Designing a minibinder against a Streptomyces tetratricopeptide repeat protein

The target was a tetratricopeptide repeat protein from Streptomyces, or possibly one domain of it: MLSRHNLASALARQGEHAEAARLLQQALDDHARVLGVTHPHTLASRDSLGLALDAMGEHAEAVRLHRQTLDDRIRVLGSNHPATSTSRHILASALARMGEREEAVRLATTDPR

The starting design was a minibinder of 80 residues: MSEEKKKKIGRAIDLYGKQMIQVDIILKKMGYIKEDRPPPPDWKDFAREHLENFSEEELDEVIKSLEDFVEKFKKFMASN

Folding the sequences together gives this model.
């Protein structure tokens, strides 16, 4: 049995993430035009782009998208809606990866029971 | 509304439906999601109503962007 993992495969995966992010950004722009910027499917597409950006190490841009999505969901669905809570946790996780632990903890403990 | 505009709206909806499927394929291939995300059940009616407010020039731009995405998706899948 042979293992085929090597540096070239790792570099190719980094390139795949970058290309995926470019495609996901274009799709997000199309979603916003066809369905509107605050449509639930457009908001889900923004979260998906943020996940791709995090995988690429673009944590600041991922935080920006997740924060915008959280703000939009609060406005549309309310602070206590399950989708808003999901957005809060996604943002907290992204902030923690950036080293913004104080804000991440505040977000994680804002969710009322 | 002109027949030409109706055909453009139908084309855009058809291409956008394909794009949603292609996006889920990308997300699963990259490991960002595990399962398909079904679209909202009334997305076609909503999109049609929204696109009826577009000029034909705006519809042409939407269609061009959606067609460009299909080609980029094919290249992405062939290369990766």
């Amino acid at each position: 049995m042979l293992s085929r993992h090597n540096l070239a495969s790792a570099l190719a995966r980094q390139g795949e993430h970058a290309e995926a992010a470019r495609l996901l950004q274009q799709a997000l722009d199309d979603h916003a035009r066809v369905l509107g910027v605050t449509h639930p499917h457009t908001l889900a597409s923004r979260d998906s782009l943020g996940l791709a950006l995090d995988a690429m190490g673009e944590h600041a841009e991922a935080v920006r998208l997740h924060r915008q999505t959280l703000d939009d969901r609060i406005r549309v669905l309310g602070s206590n809606h399950p989708a808003t809570s999901t957005s809060r946790h996604i943002l907290a996780s992204a902030l923690a990866r950036m080293g913004e632990r104080e804000e991440a903890v505040r977000l994680a403990t804002t969710d009322p029971r | 509304m002109s027949e030409e505009k109706k055909k453009k709206i139908g084309r855009a909806i058809d291409l956008y439906g394909k794009q949603m499927i292609q996006v889920d394929i990308i997300l699963k291939k990259m490991g960002y999601i595990k399962e398909d995300r079904p679209p909202p059940p009334d997305w076609k009616d909503f999109a049609r109503e929204h696109l009826e407010n577009f000029s034909e020039e705006e519809l042409d731009e939407v269609i061009k962007s959606l067609e460009d995405f299909v080609e980029k998706f094919k290249k992405f899948m062939a290369s990766n």

The site was mostly helical. It offered nonpolar target residues such as Leu23, Leu24, Val34 and Leu35 among polar ones such as Glu16, His17, Gln26 and Asp30, and the binder met it with three helices and adjoining loops. All structures and binding outcomes here were computed, and none was measured at the bench. Each round made substitutions in the binder and compared the result with the best design so far, called the reference.

Round 1 changed phenylalanine 76 to tryptophan, which appeared inconsequential for predicted binding. From the binder's third helix, Phe76 had rested against target Glu19, Ala20 and Leu23. The larger ring kept only Leu23, while binder Gln19 gained a hydrogen bond to target His31. The starting design remained the reference.

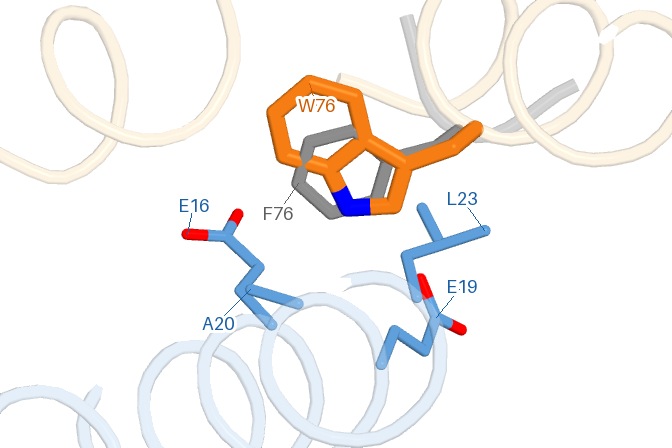
Phenylalanine 76 (gray) to tryptophan (orange), with target Glu16, Glu19, Ala20 and Leu23 in blue. The close-ups each come from a single predicted structure, whose polar contacts are dashed; the text counts only contacts that most of the models share.

In round 2, the computed verdict on phenylalanine 76 to arginine was that binding held steady. Arginine gave up target Ala20 and Leu23 but formed a salt bridge with Glu19. Charge pairing may have compensated for the lost nonpolar contact, and the reference stood.

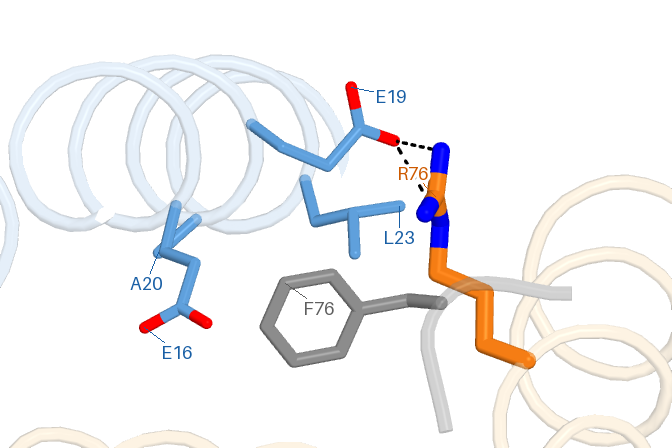
Phenylalanine 76 to arginine, beside target Glu16, Glu19, Ala20 and Leu23.

After methionine 30 to glutamate and leucine 51 to methionine in round 3, the binder was predicted to lose affinity. Met30, in the first helix, had lain against target Glu16, His17 and Ala20. Glutamate hydrogen-bonded to His17 but brought its negative charge close to Glu16, and binder Tyr32 lost its hold on target His17 and Leu24. Position 51, in the second helix, touched target Val34 either way. Repulsion and the disturbance of Tyr32 were plausible causes, though neither substitution was tested alone. Both were discarded.

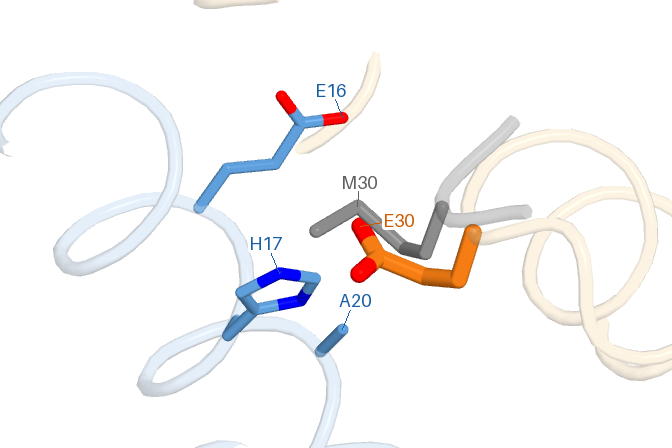
Methionine 30 to glutamate, with target Glu16, His17 and Ala20.

Round 4 set phenylalanine 76 to tyrosine against the reference, and the two were predicted to be equivalent. Tyrosine preserved the old ring's contacts and added a hydrogen bond to target Glu16. Such a bond may earn little where water could serve as a partner instead. Phenylalanine stayed.

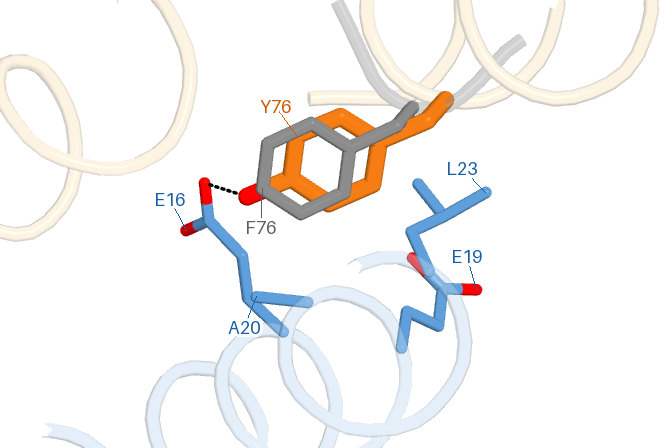
Phenylalanine 76 to tyrosine, near target Glu16, Glu19, Ala20 and Leu23.

Round 5 paired histidine 50 to arginine with aspartate 68 to alanine, and together they appeared beneficial to predicted binding. In the second helix, His50 had touched target Val34 and hydrogen-bonded to the backbone of Arg33. Arginine bonded to the backbones of both and lay against target Leu35, as suits a long side chain rich in hydrogen bond donors. In the third helix, alanine gave up the bond from Asp68 to target Gln26. The contacts pointed toward arginine, but the gain belonged to the pair, and both entered the new reference.

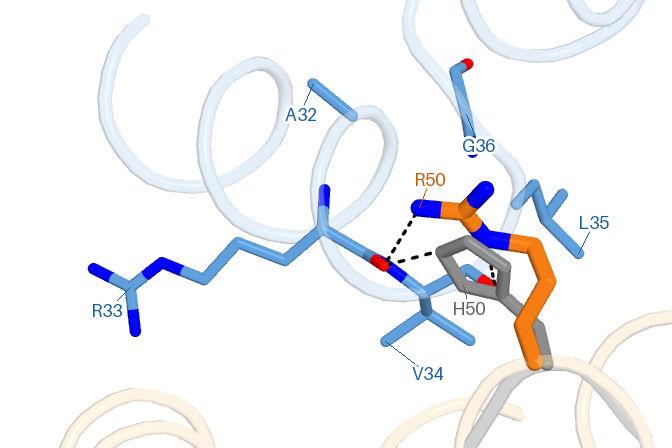
Histidine 50 to arginine, with target Ala32 through Gly36.

In round 6, the verdict on glutamine 19 to lysine with phenylalanine 69 to aspartate was that modelled binding worsened greatly. In the first helix, lysine turned a hydrogen bond with target Asp30 into a salt bridge. In the third, however, aspartate removed a ring that had covered target Leu23, Gln26 and Ala27, and put a like charge near Asp30. Binder Ile26 and Lys72 also lost target Leu23. These costs probably outweighed any benefit of the salt bridge, and the pair was dropped.

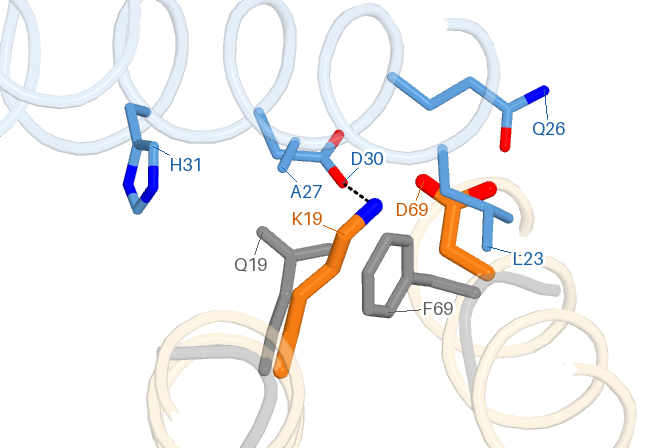
Glutamine 19 to lysine and phenylalanine 69 to aspartate, with target Leu23, Gln26, Ala27, Asp30 and His31.

After phenylalanine 46 to tyrosine and phenylalanine 76 to lysine in round 7, affinity was expected to fall below that of the reference. Position 46, in the second helix, still met target Leu35 and His39. Lysine only grazed target Glu19 and Leu23, supplying neither a ring's packing nor the salt bridge seen with arginine. That could explain the loss, although a cost from the new hydroxyl at 46 could not be excluded. Neither was kept.

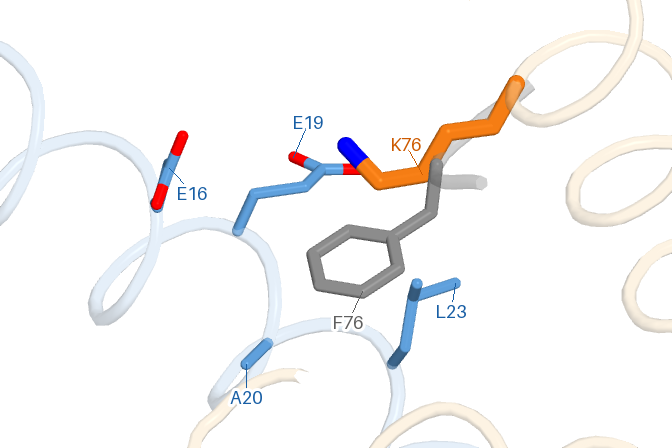
Phenylalanine 76 to lysine, with target Glu16, Glu19, Ala20 and Leu23.

Round 8 compared tyrosine 32 to methionine with the reference, and the prediction was worse. From a binder loop, the reference's Tyr32 hydrogen-bonded to target His17 and nestled against Leu24, Leu51, Ala52 and Ala55. Methionine reached only target Ser48, Leu51 and Ala52, and binder Arg37 lost its bond to the backbone of target Ala44. A flexible nonpolar chain apparently could not replace a broad ring with a polar tip, so tyrosine stayed.

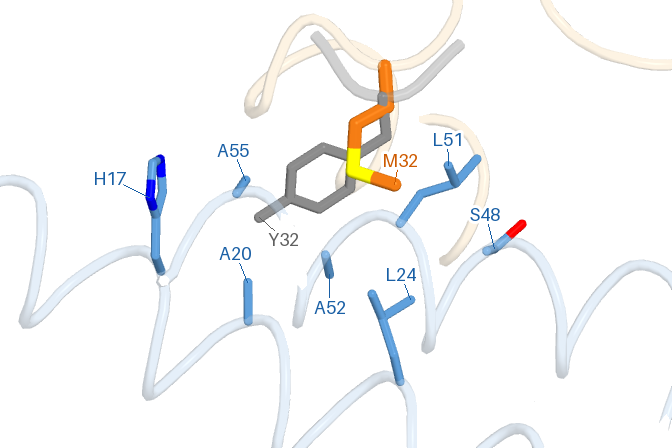
Tyrosine 32 to methionine, among target residues including His17, Leu24, Ser48, Leu51 and Ala52.

Round 9 combined proline 39 to arginine with phenylalanine 54 to tryptophan, which appeared to leave predicted binding unchanged. Both loop residues had been marginal, Pro39 brushing target His41 and Phe54 brushing target Arg33. Tryptophan settled against Arg33, while the new arginine found no lasting partner. Added contact at the fringe seemed to count for little, and the reference was retained.

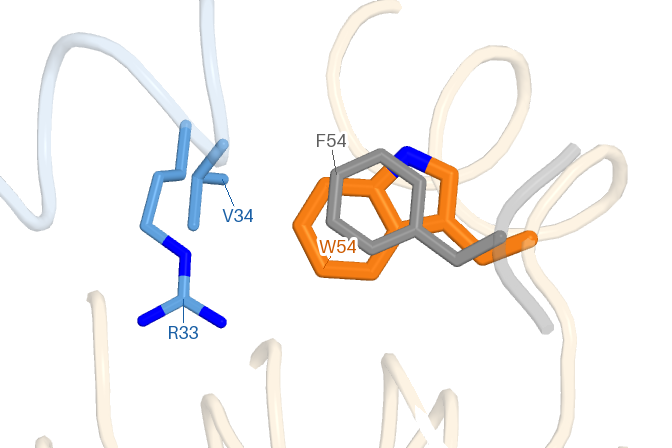
Phenylalanine 54 to tryptophan, beside target Arg33 and Val34.

In round 10, the computed verdict on asparagine 80 to histidine was steady binding. The binder's terminal residue still touched target Glu16 and now hydrogen-bonded to both Glu16 and Glu19. Chain ends tend to be mobile and wet, which may have limited the value of those bonds. The substitution was not adopted.

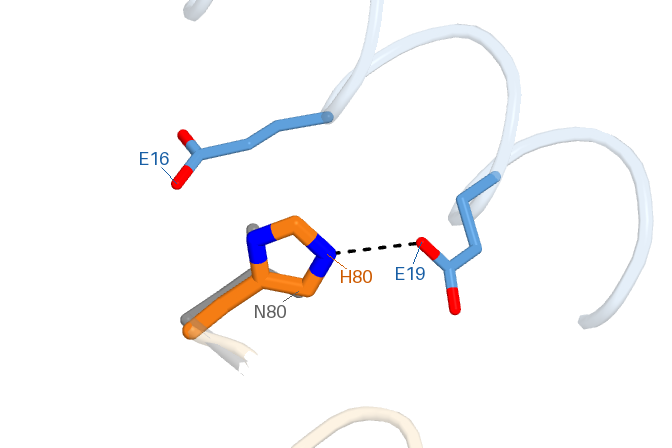
Asparagine 80 to histidine, with target Glu16 and Glu19.

After arginine 50 to phenylalanine and phenylalanine 76 to tyrosine in round 11, the binder showed a large loss in predicted affinity. Phe50 spread across target Arg33 through Gly36, but its ring could not donate arginine's hydrogen bonds to the backbone. Tyr76 kept the old contacts and added target Glu16. Because that tyrosine had been neutral alone, albeit in an earlier reference, position 50 was the likelier cause. Both substitutions were set aside.

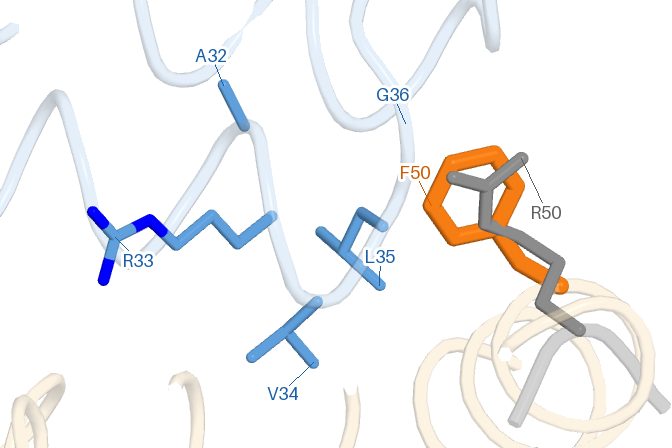
Arginine 50 to phenylalanine, with target Ala32 through Gly36.

Round 12 set glutamine 19 to methionine and methionine 30 to arginine against the reference, and the prediction was far worse. The binder shifted on the target. Position 19 left target Ala27 and its hydrogen bond with Asp30 for contact with His31, while position 30 left target Glu16, His17 and Ala20 for Ala55. Binder Tyr32 also came away from target His17 and Leu24. The original residues may have helped seat the first helix, but their effects could not be separated. The reference stood.

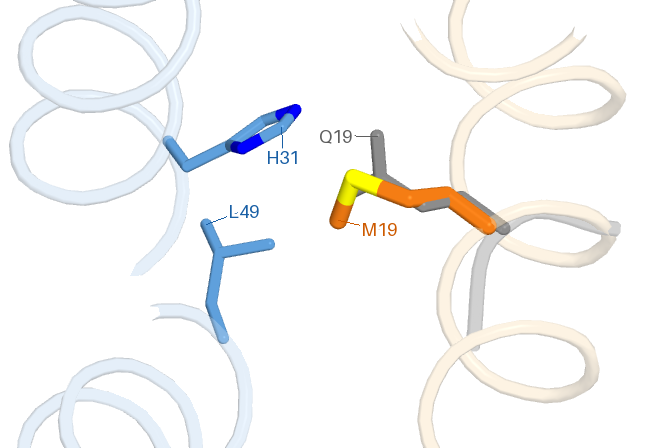
Glutamine 19 to methionine, with the old binder overlaid on the new pose and target His31 and Leu49 drawn.

Round 13 changed tyrosine 32 to glutamine, which appeared detrimental to predicted binding. Glutamine merely skimmed target Ser48, Leu51 and Ala52 and made no bond to His17, and binder Arg37 again lost target Ala44. With both a nonpolar and a polar replacement falling short, the site seemed to prefer tyrosine's combination of ring and hydroxyl, which was retained.

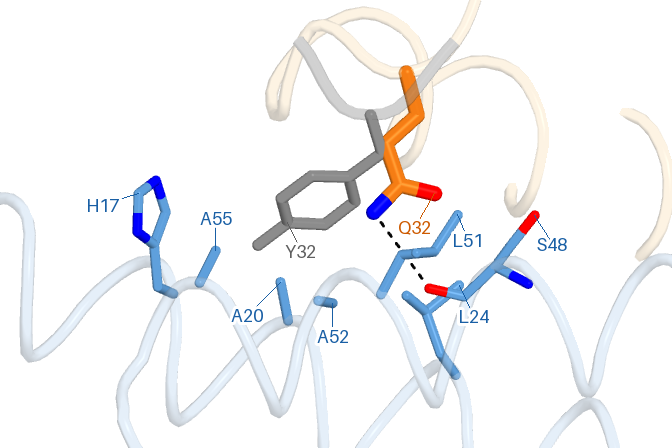
Tyrosine 32 to glutamine, among target residues including His17, Leu24, Ser48, Leu51 and Ala52.

In round 14, the verdict on tyrosine 16 to phenylalanine was that modelled binding improved. This ring in the first helix still sat against target His31, Val34 and Leu35, and only its hydrogen bond to His31 disappeared. The contacts alone did not explain the gain. Possibly, stripping water from a hydroxyl beside this largely nonpolar patch had cost more than the bond repaid. Phe16 joined the reference.

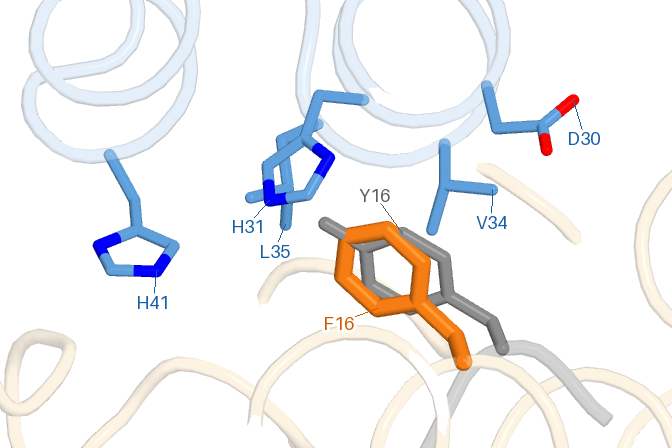
Tyrosine 16 to phenylalanine, with target Asp30, His31, Val34, Leu35 and His41.

After lysine 34 to aspartate and alanine 68 to aspartate in round 15, predicted affinity was on a par with the reference. Binder position 34, in a loop, had no stable contact with the target in either form. Asp68 recovered its hydrogen bond to target Gln26 without evident benefit, and neither change was carried forward.

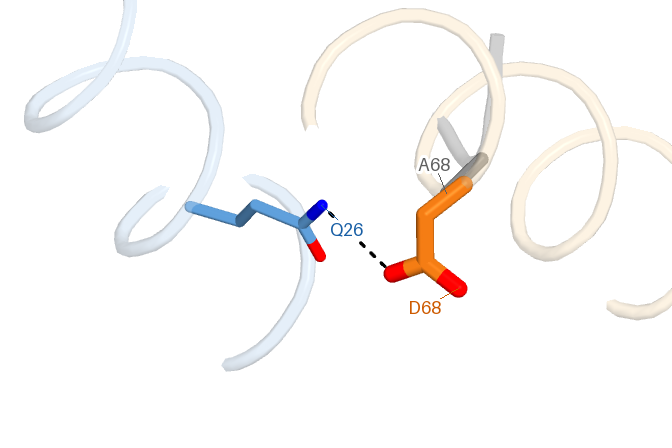
Alanine 68 to aspartate, beside target Gln26.

Round 16 compared valine 62 to alanine with the reference, and the two were computed to be about equal. The smaller side chain still reached target Arg33 from the third helix, so valine's extra bulk seemed dispensable. With nothing gained, valine stayed.

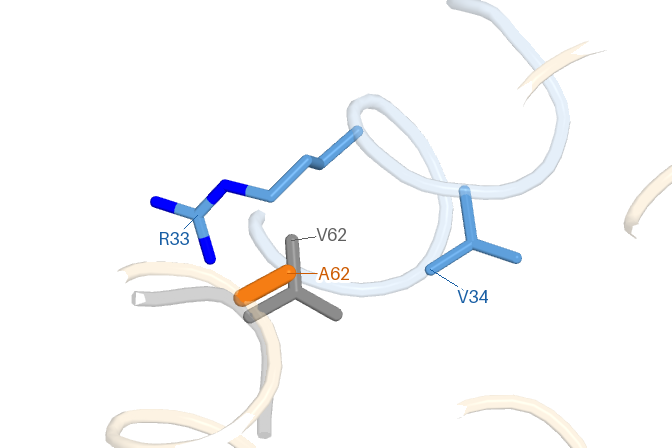
Valine 62 to alanine, with target Arg33 and Val34.

Round 17 changed glutamate 49 to lysine, which appeared immaterial to predicted binding. Neither side chain engaged the target consistently from this spot in the second helix, which probably explained why a charge reversal was tolerated. The reference was unchanged.

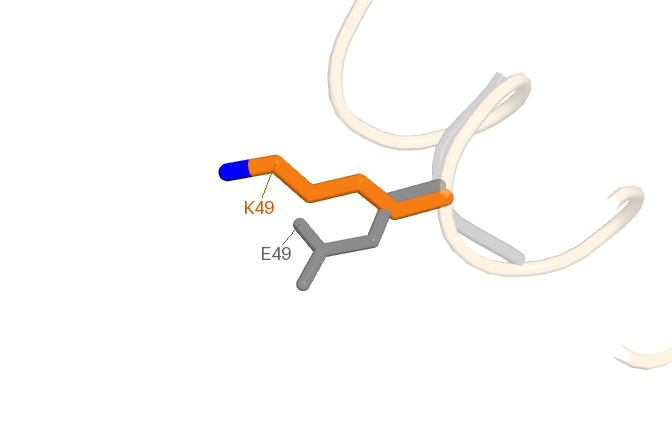
Glutamate 49 to lysine, with no target residue near enough to draw.

In round 18, the computed verdict on alanine 68 to aspartate with valine 70 to asparagine was steady binding. Asp68 again bonded to target Gln26, position 70 in the same helix stayed clear of the target, and binder Lys72 slipped off target Leu23. Restoring the bond once more brought no net advantage, and the pair was left out.

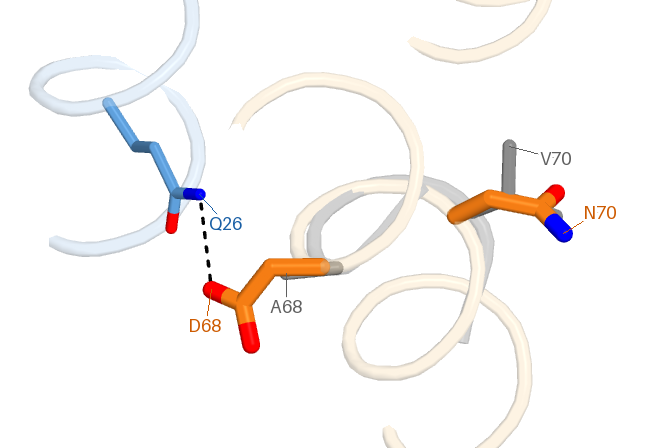
Alanine 68 to aspartate and valine 70 to asparagine, with target Gln26.

After proline 39 to serine and lysine 72 to glutamate in round 19, the binder was expected to roughly match the reference in affinity. Serine lost the contact that proline now made with target His41. In the third helix, Lys72 had touched target Leu23 and hydrogen-bonded to Gln26, whereas glutamate formed a salt bridge with target Arg22. Gains and losses may have cancelled, and the reference stood.

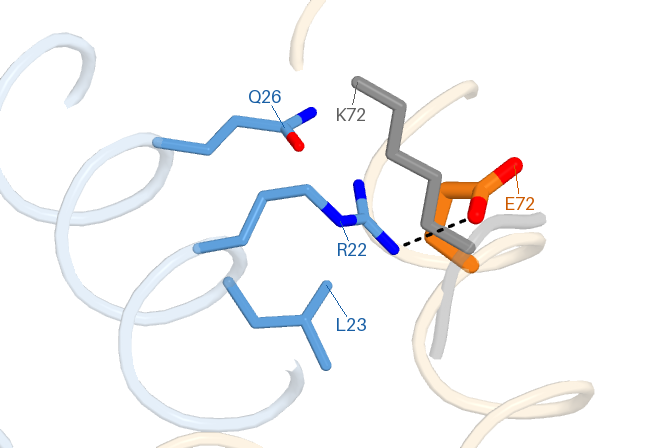
Lysine 72 to glutamate, with target Arg22, Leu23 and Gln26.

The best design overall came from round 14 and was predicted to bind far better than the start. It carried tyrosine 16 to phenylalanine, histidine 50 to arginine and aspartate 68 to alanine: MSEEKKKKIGRAIDLFGKQMIQVDIILKKMGYIKEDRPPPPDWKDFARERLENFSEEELDEVIKSLEAFVEKFKKFMASN

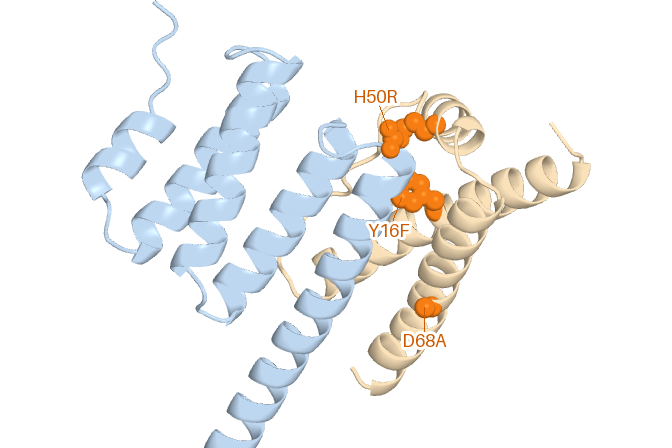
The whole final complex, with the target pale blue, the binder pale orange and side chains that differ from the start as orange spheres.

Taken together, the predictions favored a binder with phenylalanine at 16, against target His31, Val34 and Leu35, and tyrosine at 32, linking target His17 to the nearby leucines and alanines. They also favored arginine at 50, bonding to the backbone of target Arg33 and Val34. Its contribution was never isolated, but the apparent indifference of position 68 supported it. On the weaker evidence of paired substitutions, they favored keeping binder Gln19 at target Asp30, the uncharged Met30 near target Glu16 and Ala20, and the Phe69 ring over target Leu23 and Ala27. Position 76 accepted any of the aromatic residues tried, or arginine, while lysine was doubtful.

The predictions disfavored designs that put acidic side chains close to target Glu16 or Asp30, placed either charge at binder position 30, removed the ring at 32 or 69, or took the hydrogen bond donors from 50. Extra polar contacts from binder positions 68, 76 and 80 were tolerated but brought no predicted gain.